The target is a NUDIX domain-containing protein from Chloroflexota.

Target sequence: MPLLTTLHRADGINIHGKIIERTAVRAVIQRGQSLLMIFSAHVGDYKVPGGGVDAGETHEQALHREVSEECGAELSHIGEEIGSVVEYNHAKNDGFETFKMTSHYYRCEVTDGFGAQNLDGYERDLGFMPAWIEIDDAIRINKLALSTVNAPGWLRREIFVLEYLRNDGGTSLITHRQ

Starting binder sequence: MKEKEFDEIFEKYKKEFEELIKGLSEEKRKEYEEIFELRFEIPFKYLKKGANPEQIDRFFEISLNFIKKKIKEDK

All structures and outcomes described here were computed, and none was measured in an experiment.

## Variant 1: K48P

K48, in the loop between the binder's second and third helices, had no stable contact with the target. Mutating it to proline was predicted to strengthen binding, and the variant became the running best. P48 packed against target F39, M129 and A131. Its neighbor K49 gained a contact with target F114 and a backbone hydrogen bond to P130, although binder K45 lost its salt bridge to target D137. Proline restricts the backbone and may have held the loop in a shape that suited this surface.

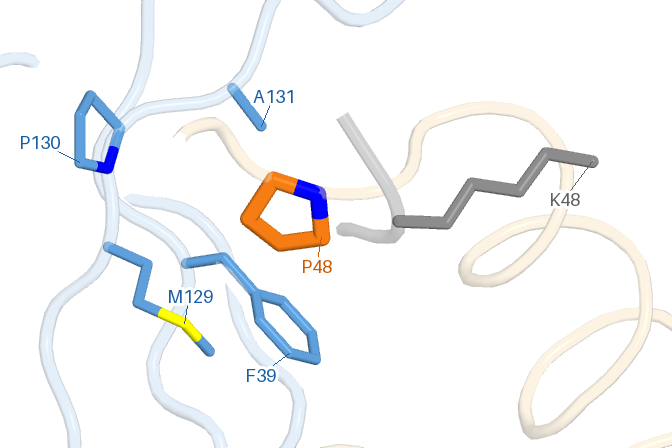
K48P near target F39, M129, P130 and A131, with the old side chain in gray, the new one in orange and target residues in blue. These views use one predicted model apiece and draw its polar contacts as dashes; some don't hold up in repeat predictions, and the text doesn't count them.

## Variant 2: E37T+P43V

In the binder's second helix, E37 formed a salt bridge with target R140, and P43 rested on I141. The double mutant greatly underperformed the running best in silico. It could not be placed reliably on the target. Threonine lacks the charge for a salt bridge and valine lacks proline's ring, so either mutation could have been responsible.

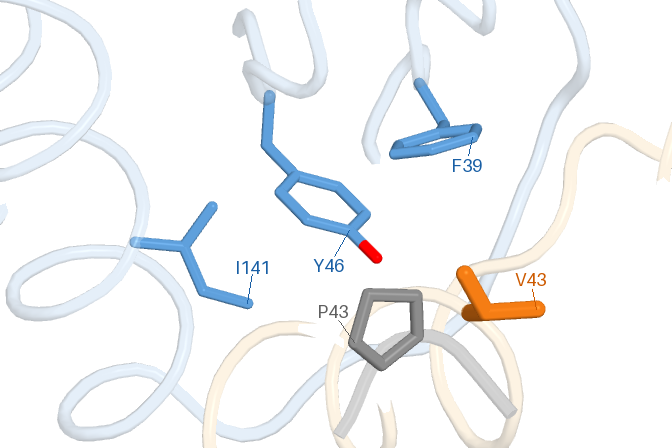
P43V overlaid on the earlier pose, near target F39, Y46 and I141.

## Variant 3: E37M+P48E

This variant replaced the binder's partner for target R140 and the loop proline that contacted target F39, M129 and A131. Predicted binding was reduced. M37 only grazed R140, while E48 brushed P130, A131 and W132. Binder K49 also lost its hold on target F114 and P130. The missing salt bridge and a more flexible loop were both plausible causes.

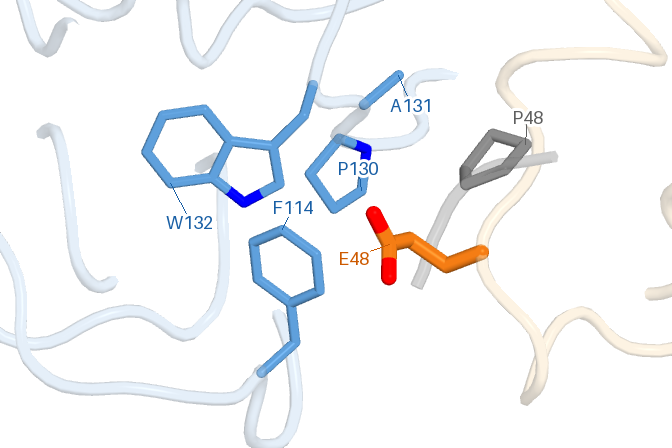
P48E near target F114, P130, A131 and W132.

## Variant 4: Q55R+F59L

In the binder's third helix, Q55 lay against target M129, and F59 covered F39, A41 and G44. Predicted affinity decreased sharply. R55 kept the M129 contact and added a hydrogen bond to the backbone of target F128, but L59 reached only A41. Binder K49 again lost its contacts. Leucine may have been too small to replace the aromatic ring, though its effect could not be separated from that of Q55R.

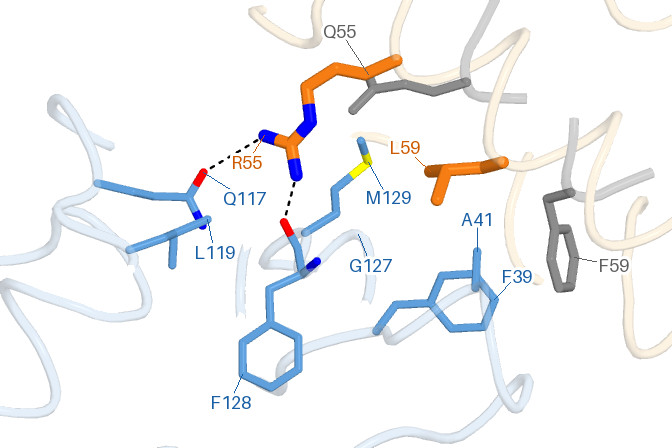
Q55R+F59L near target F39, A41, F128 and M129.

## Variant 5: G50F+F66Q

Binder G50, in the loop, made no lasting contact, while F66, in the third helix, sat against target L144 and T148. The variant outperformed the running best in silico and replaced it, carrying both mutations forward with K48P. F50 packed against target F114 and P130, whereas Q66 had no regular partner. Binder A51 and I56 now reached target M129, which also became P48's only contact. The new aromatic packing probably outweighed what was lost at position 66, but neither mutation was tested alone.

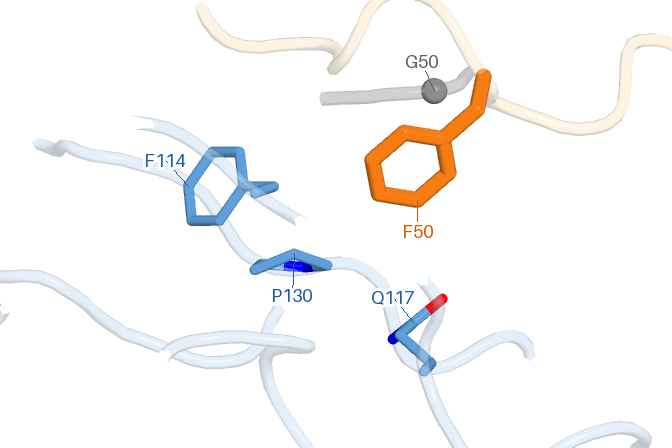
G50F near target F114, Q117 and P130.

## Variant 6: P43E+Y46P

Binder P43 now touched target F39 and I141. Binder Y46, further along the second helix, lay across target W132, I133 and D137 and hydrogen-bonded to D137. Mutating both was predicted to weaken binding severely. No dependable bound structure emerged. Glutamate would bring a charge to a nonpolar patch, while proline would remove tyrosine's aromatic ring and hydroxyl and might distort the helix.

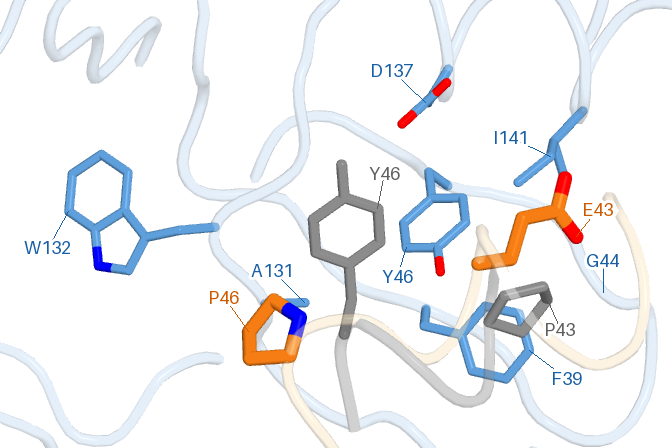
P43E+Y46P overlaid on the earlier pose, near target F39, W132, D137 and I141.

## Variant 7: E37D+A51K

Binder E37 was paired with target R140, and A51, in the loop, touched M129. Predicted binding was greatly reduced. D37 preserved the salt bridge, but K51 found no stable partner. Binder F50 lost target P130, and P43 lost I141. A long, charged side chain may have unsettled the loop, although the shorter reach of aspartate could also have mattered.

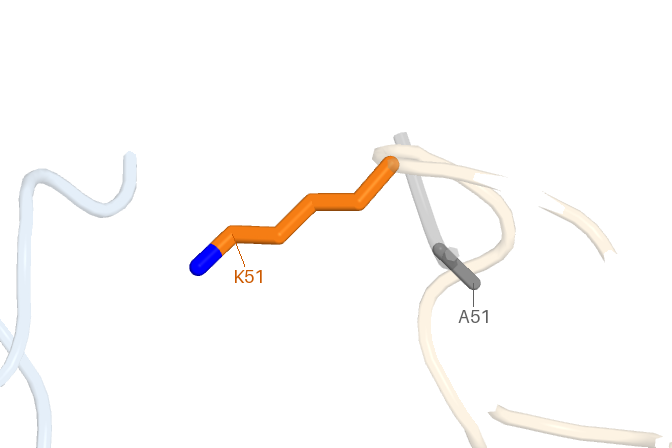
A51K, with no target residue close enough to be drawn.

## Variant 8: I35M+P43A

Binder I35, in the second helix, only skimmed target L144, while P43 contacted F39 and I141. This pair underperformed by a wide margin in silico. Its placement on the target was uncertain, as with both earlier variants that replaced P43. That pattern suggested a need for proline's shape or backbone constraint, but each case included a second mutation.

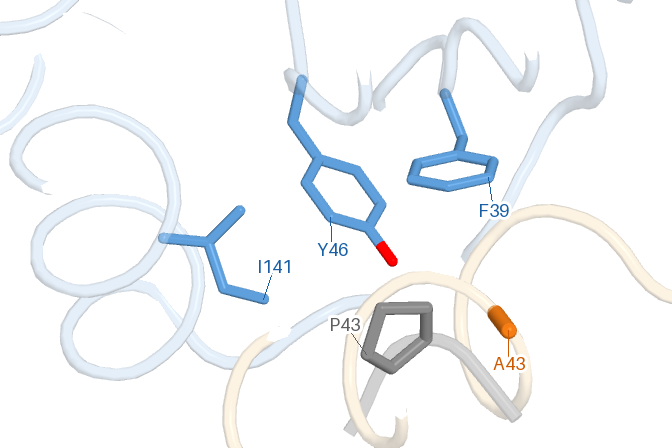
P43A overlaid on the earlier pose, near target F39, Y46 and I141.

## Variant 9: L38E+A51I

L38, in the binder's second helix, nestled against target R140, I141 and L144, and A51 touched M129. Predicted affinity fell steeply. The variant had no reliable binding pose. Despite the nearby arginine, burying glutamate against I141 and L144 would probably be costly, and the bulkier isoleucine may have disturbed the loop.

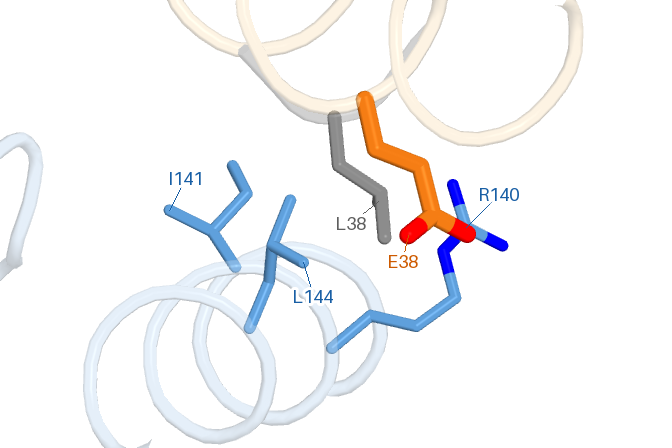
L38E near target R140, I141 and L144.

## Variant 10: F59M

Binder F59 spanned target F39, A41 and G44. Methionine here was predicted to weaken binding greatly. M59 retained only F39, and binder I56 lost target M129. This single mutation showed that a nonpolar side chain was not sufficient in the predictions. Since both methionine and leucine covered less of the patch, the broad, flat ring probably mattered.

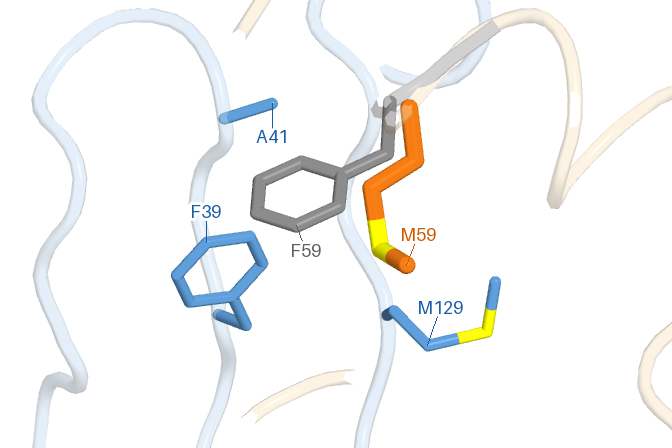
F59M near target F39, A41 and M129.

## Variant 11: P48W

The binder's loop proline touched target M129. With tryptophan in its place, predicted binding was reduced. W48 made no persistent contact, and binder P43 and I56 lost target F39 and M129, respectively, although binder L47 gained F39 and Y46 gained a hydrogen bond to the backbone of E134. Lysine, glutamate and tryptophan had all failed to pack firmly here, consistent with proline helping to shape the loop.

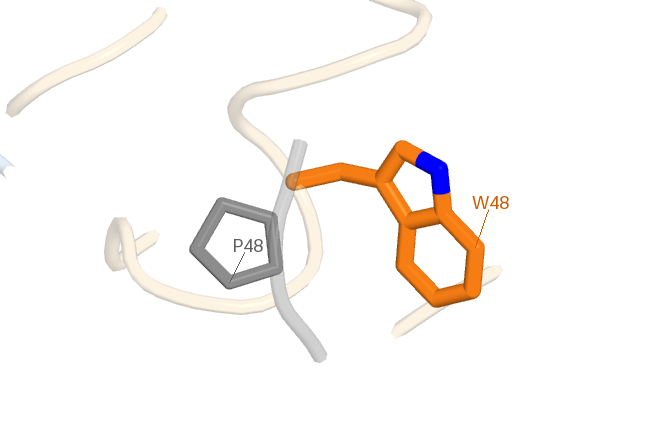
P48W, with no target residue near enough to be shown.

## Variant 12: L38I

Binder L38, which contacted target R140, I141 and L144, was exchanged for its isomer. Predicted affinity decreased markedly. I38 touched the same three residues, so the contacts did not explain the result. Isoleucine branches closer to the backbone, which may have made it a poorer fit for the helix or the site.

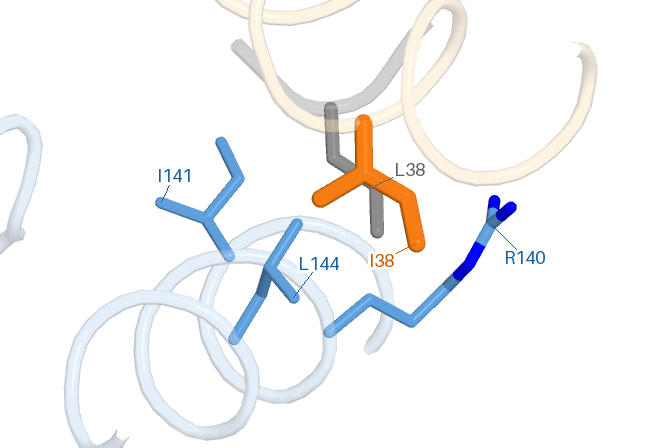
L38I near target R140, I141 and L144.

## Variant 13: I42F+Y46L

In the binder's second helix, I42 lay against target D137 and I141, while Y46 contacted W132, I133 and D137. The variant underperformed the running best in silico. F42 kept both partners, but L46 reached only I133 and could not hydrogen-bond to D137. Binder F50 also lost target F114 and P130. Losing tyrosine's ring and hydroxyl was a likely cause, although the larger F42 may have contributed.

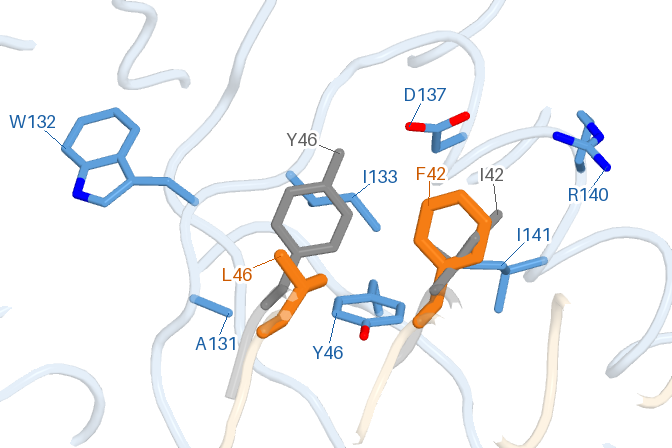
I42F+Y46L near target W132, I133, D137 and I141.

## Variant 14: L38W+A51L

Both the binder leucine on target R140, I141 and L144 and the alanine on M129 were enlarged. Predicted binding was much reduced. The binder shifted on the target, with W38 keeping I141 and L144 but not R140, and L51 still touching M129. Binder R39, P43 and I56 each lost a packing contact. The added bulk at either position may have pushed the binder out of its earlier fit.

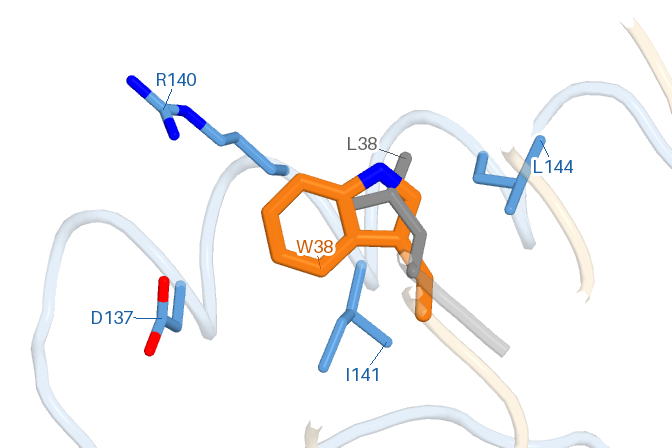
L38W near target D137, R140, I141 and L144.

## Variant 15: I35V+I42L

Binder I35 made marginal contact with target L144, and I42 packed against D137 and I141. Predicted affinity increased, and this variant became the running best. V35 and L42 kept the same partners, and binder P43 lost target I141, so the contacts offered no clear reason for the gain. Leucine may have suited the helix or the local surface better, but the two mutations were not tested separately.

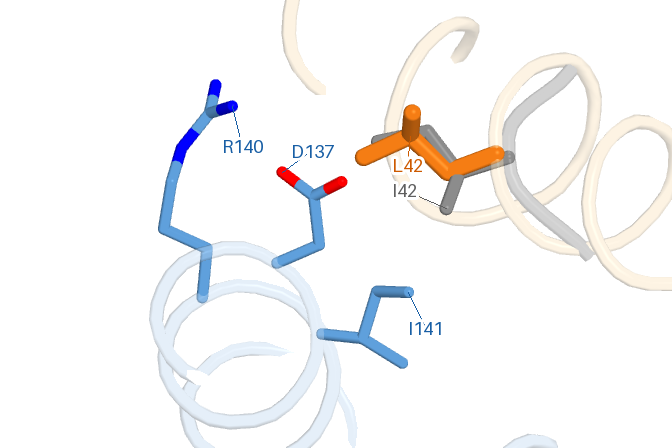
I42L near target D137, R140 and I141.

## Variant 16: L38Y+Q55R

Binder L38 still sat against target R140, I141 and L144, and Q55 against M129. Together, these mutations were predicted to weaken binding substantially. The pose moved, with Y38 trading R140 for target A145, while R55 again touched M129 and hydrogen-bonded to the F128 backbone. Binder E34 lost a salt bridge to target R140, and binder Y46 lost W132. As with tryptophan, a large ring at position 38 may have displaced the helix, though Q55R could have shared the blame.

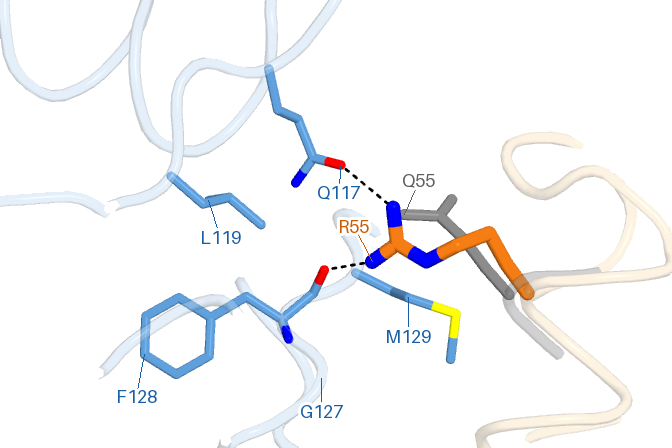
Q55R near target G127, F128 and M129.

## What the predictions favor

The best design overall was variant 15, which carried I35V+I42L+K48P+G50F+F66Q. It far outperformed the starting binder in silico, and its interface was predicted with confidence.

Final binder sequence: MKEKEFDEIFEKYKKEFEELIKGLSEEKRKEYEEVFELRFELPFKYLPKFANPEQIDRFFEISLNQIKKKIKEDK

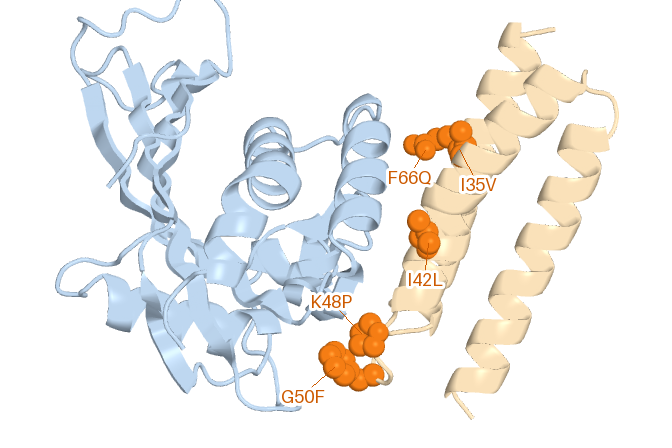
The final complex, with the target in pale blue, the binder in pale orange and the mutated side chains as orange spheres.

Against the target helix bearing D137, R140, I141 and L144, the predictions favor leucine at binder position 38, where even isoleucine was costly. Leucine at 42 and tyrosine at 46 complete this face, with the tyrosine packing on target W132 and I133 and hydrogen-bonding to D137. At the edges, binder E34 and E37 pair with target R140, and binder R39 hydrogen-bonds to the backbone of target V43.

Around target F39, they favor phenylalanine at binder position 59 and, less certainly, proline at 43. In the loop, they favor proline at 48, an aromatic ring at 50 for target F114 and P130, and a small residue at 51, which joins binder P48, Q55 and I56 around target M129.

The predictions argue against charge or extra bulk at binder positions 38 and 51, and against losing the rings at 43, 46, 48 and 59. Only positions 38, 48 and 59 were mutated alone, so the advice on the others is more tentative.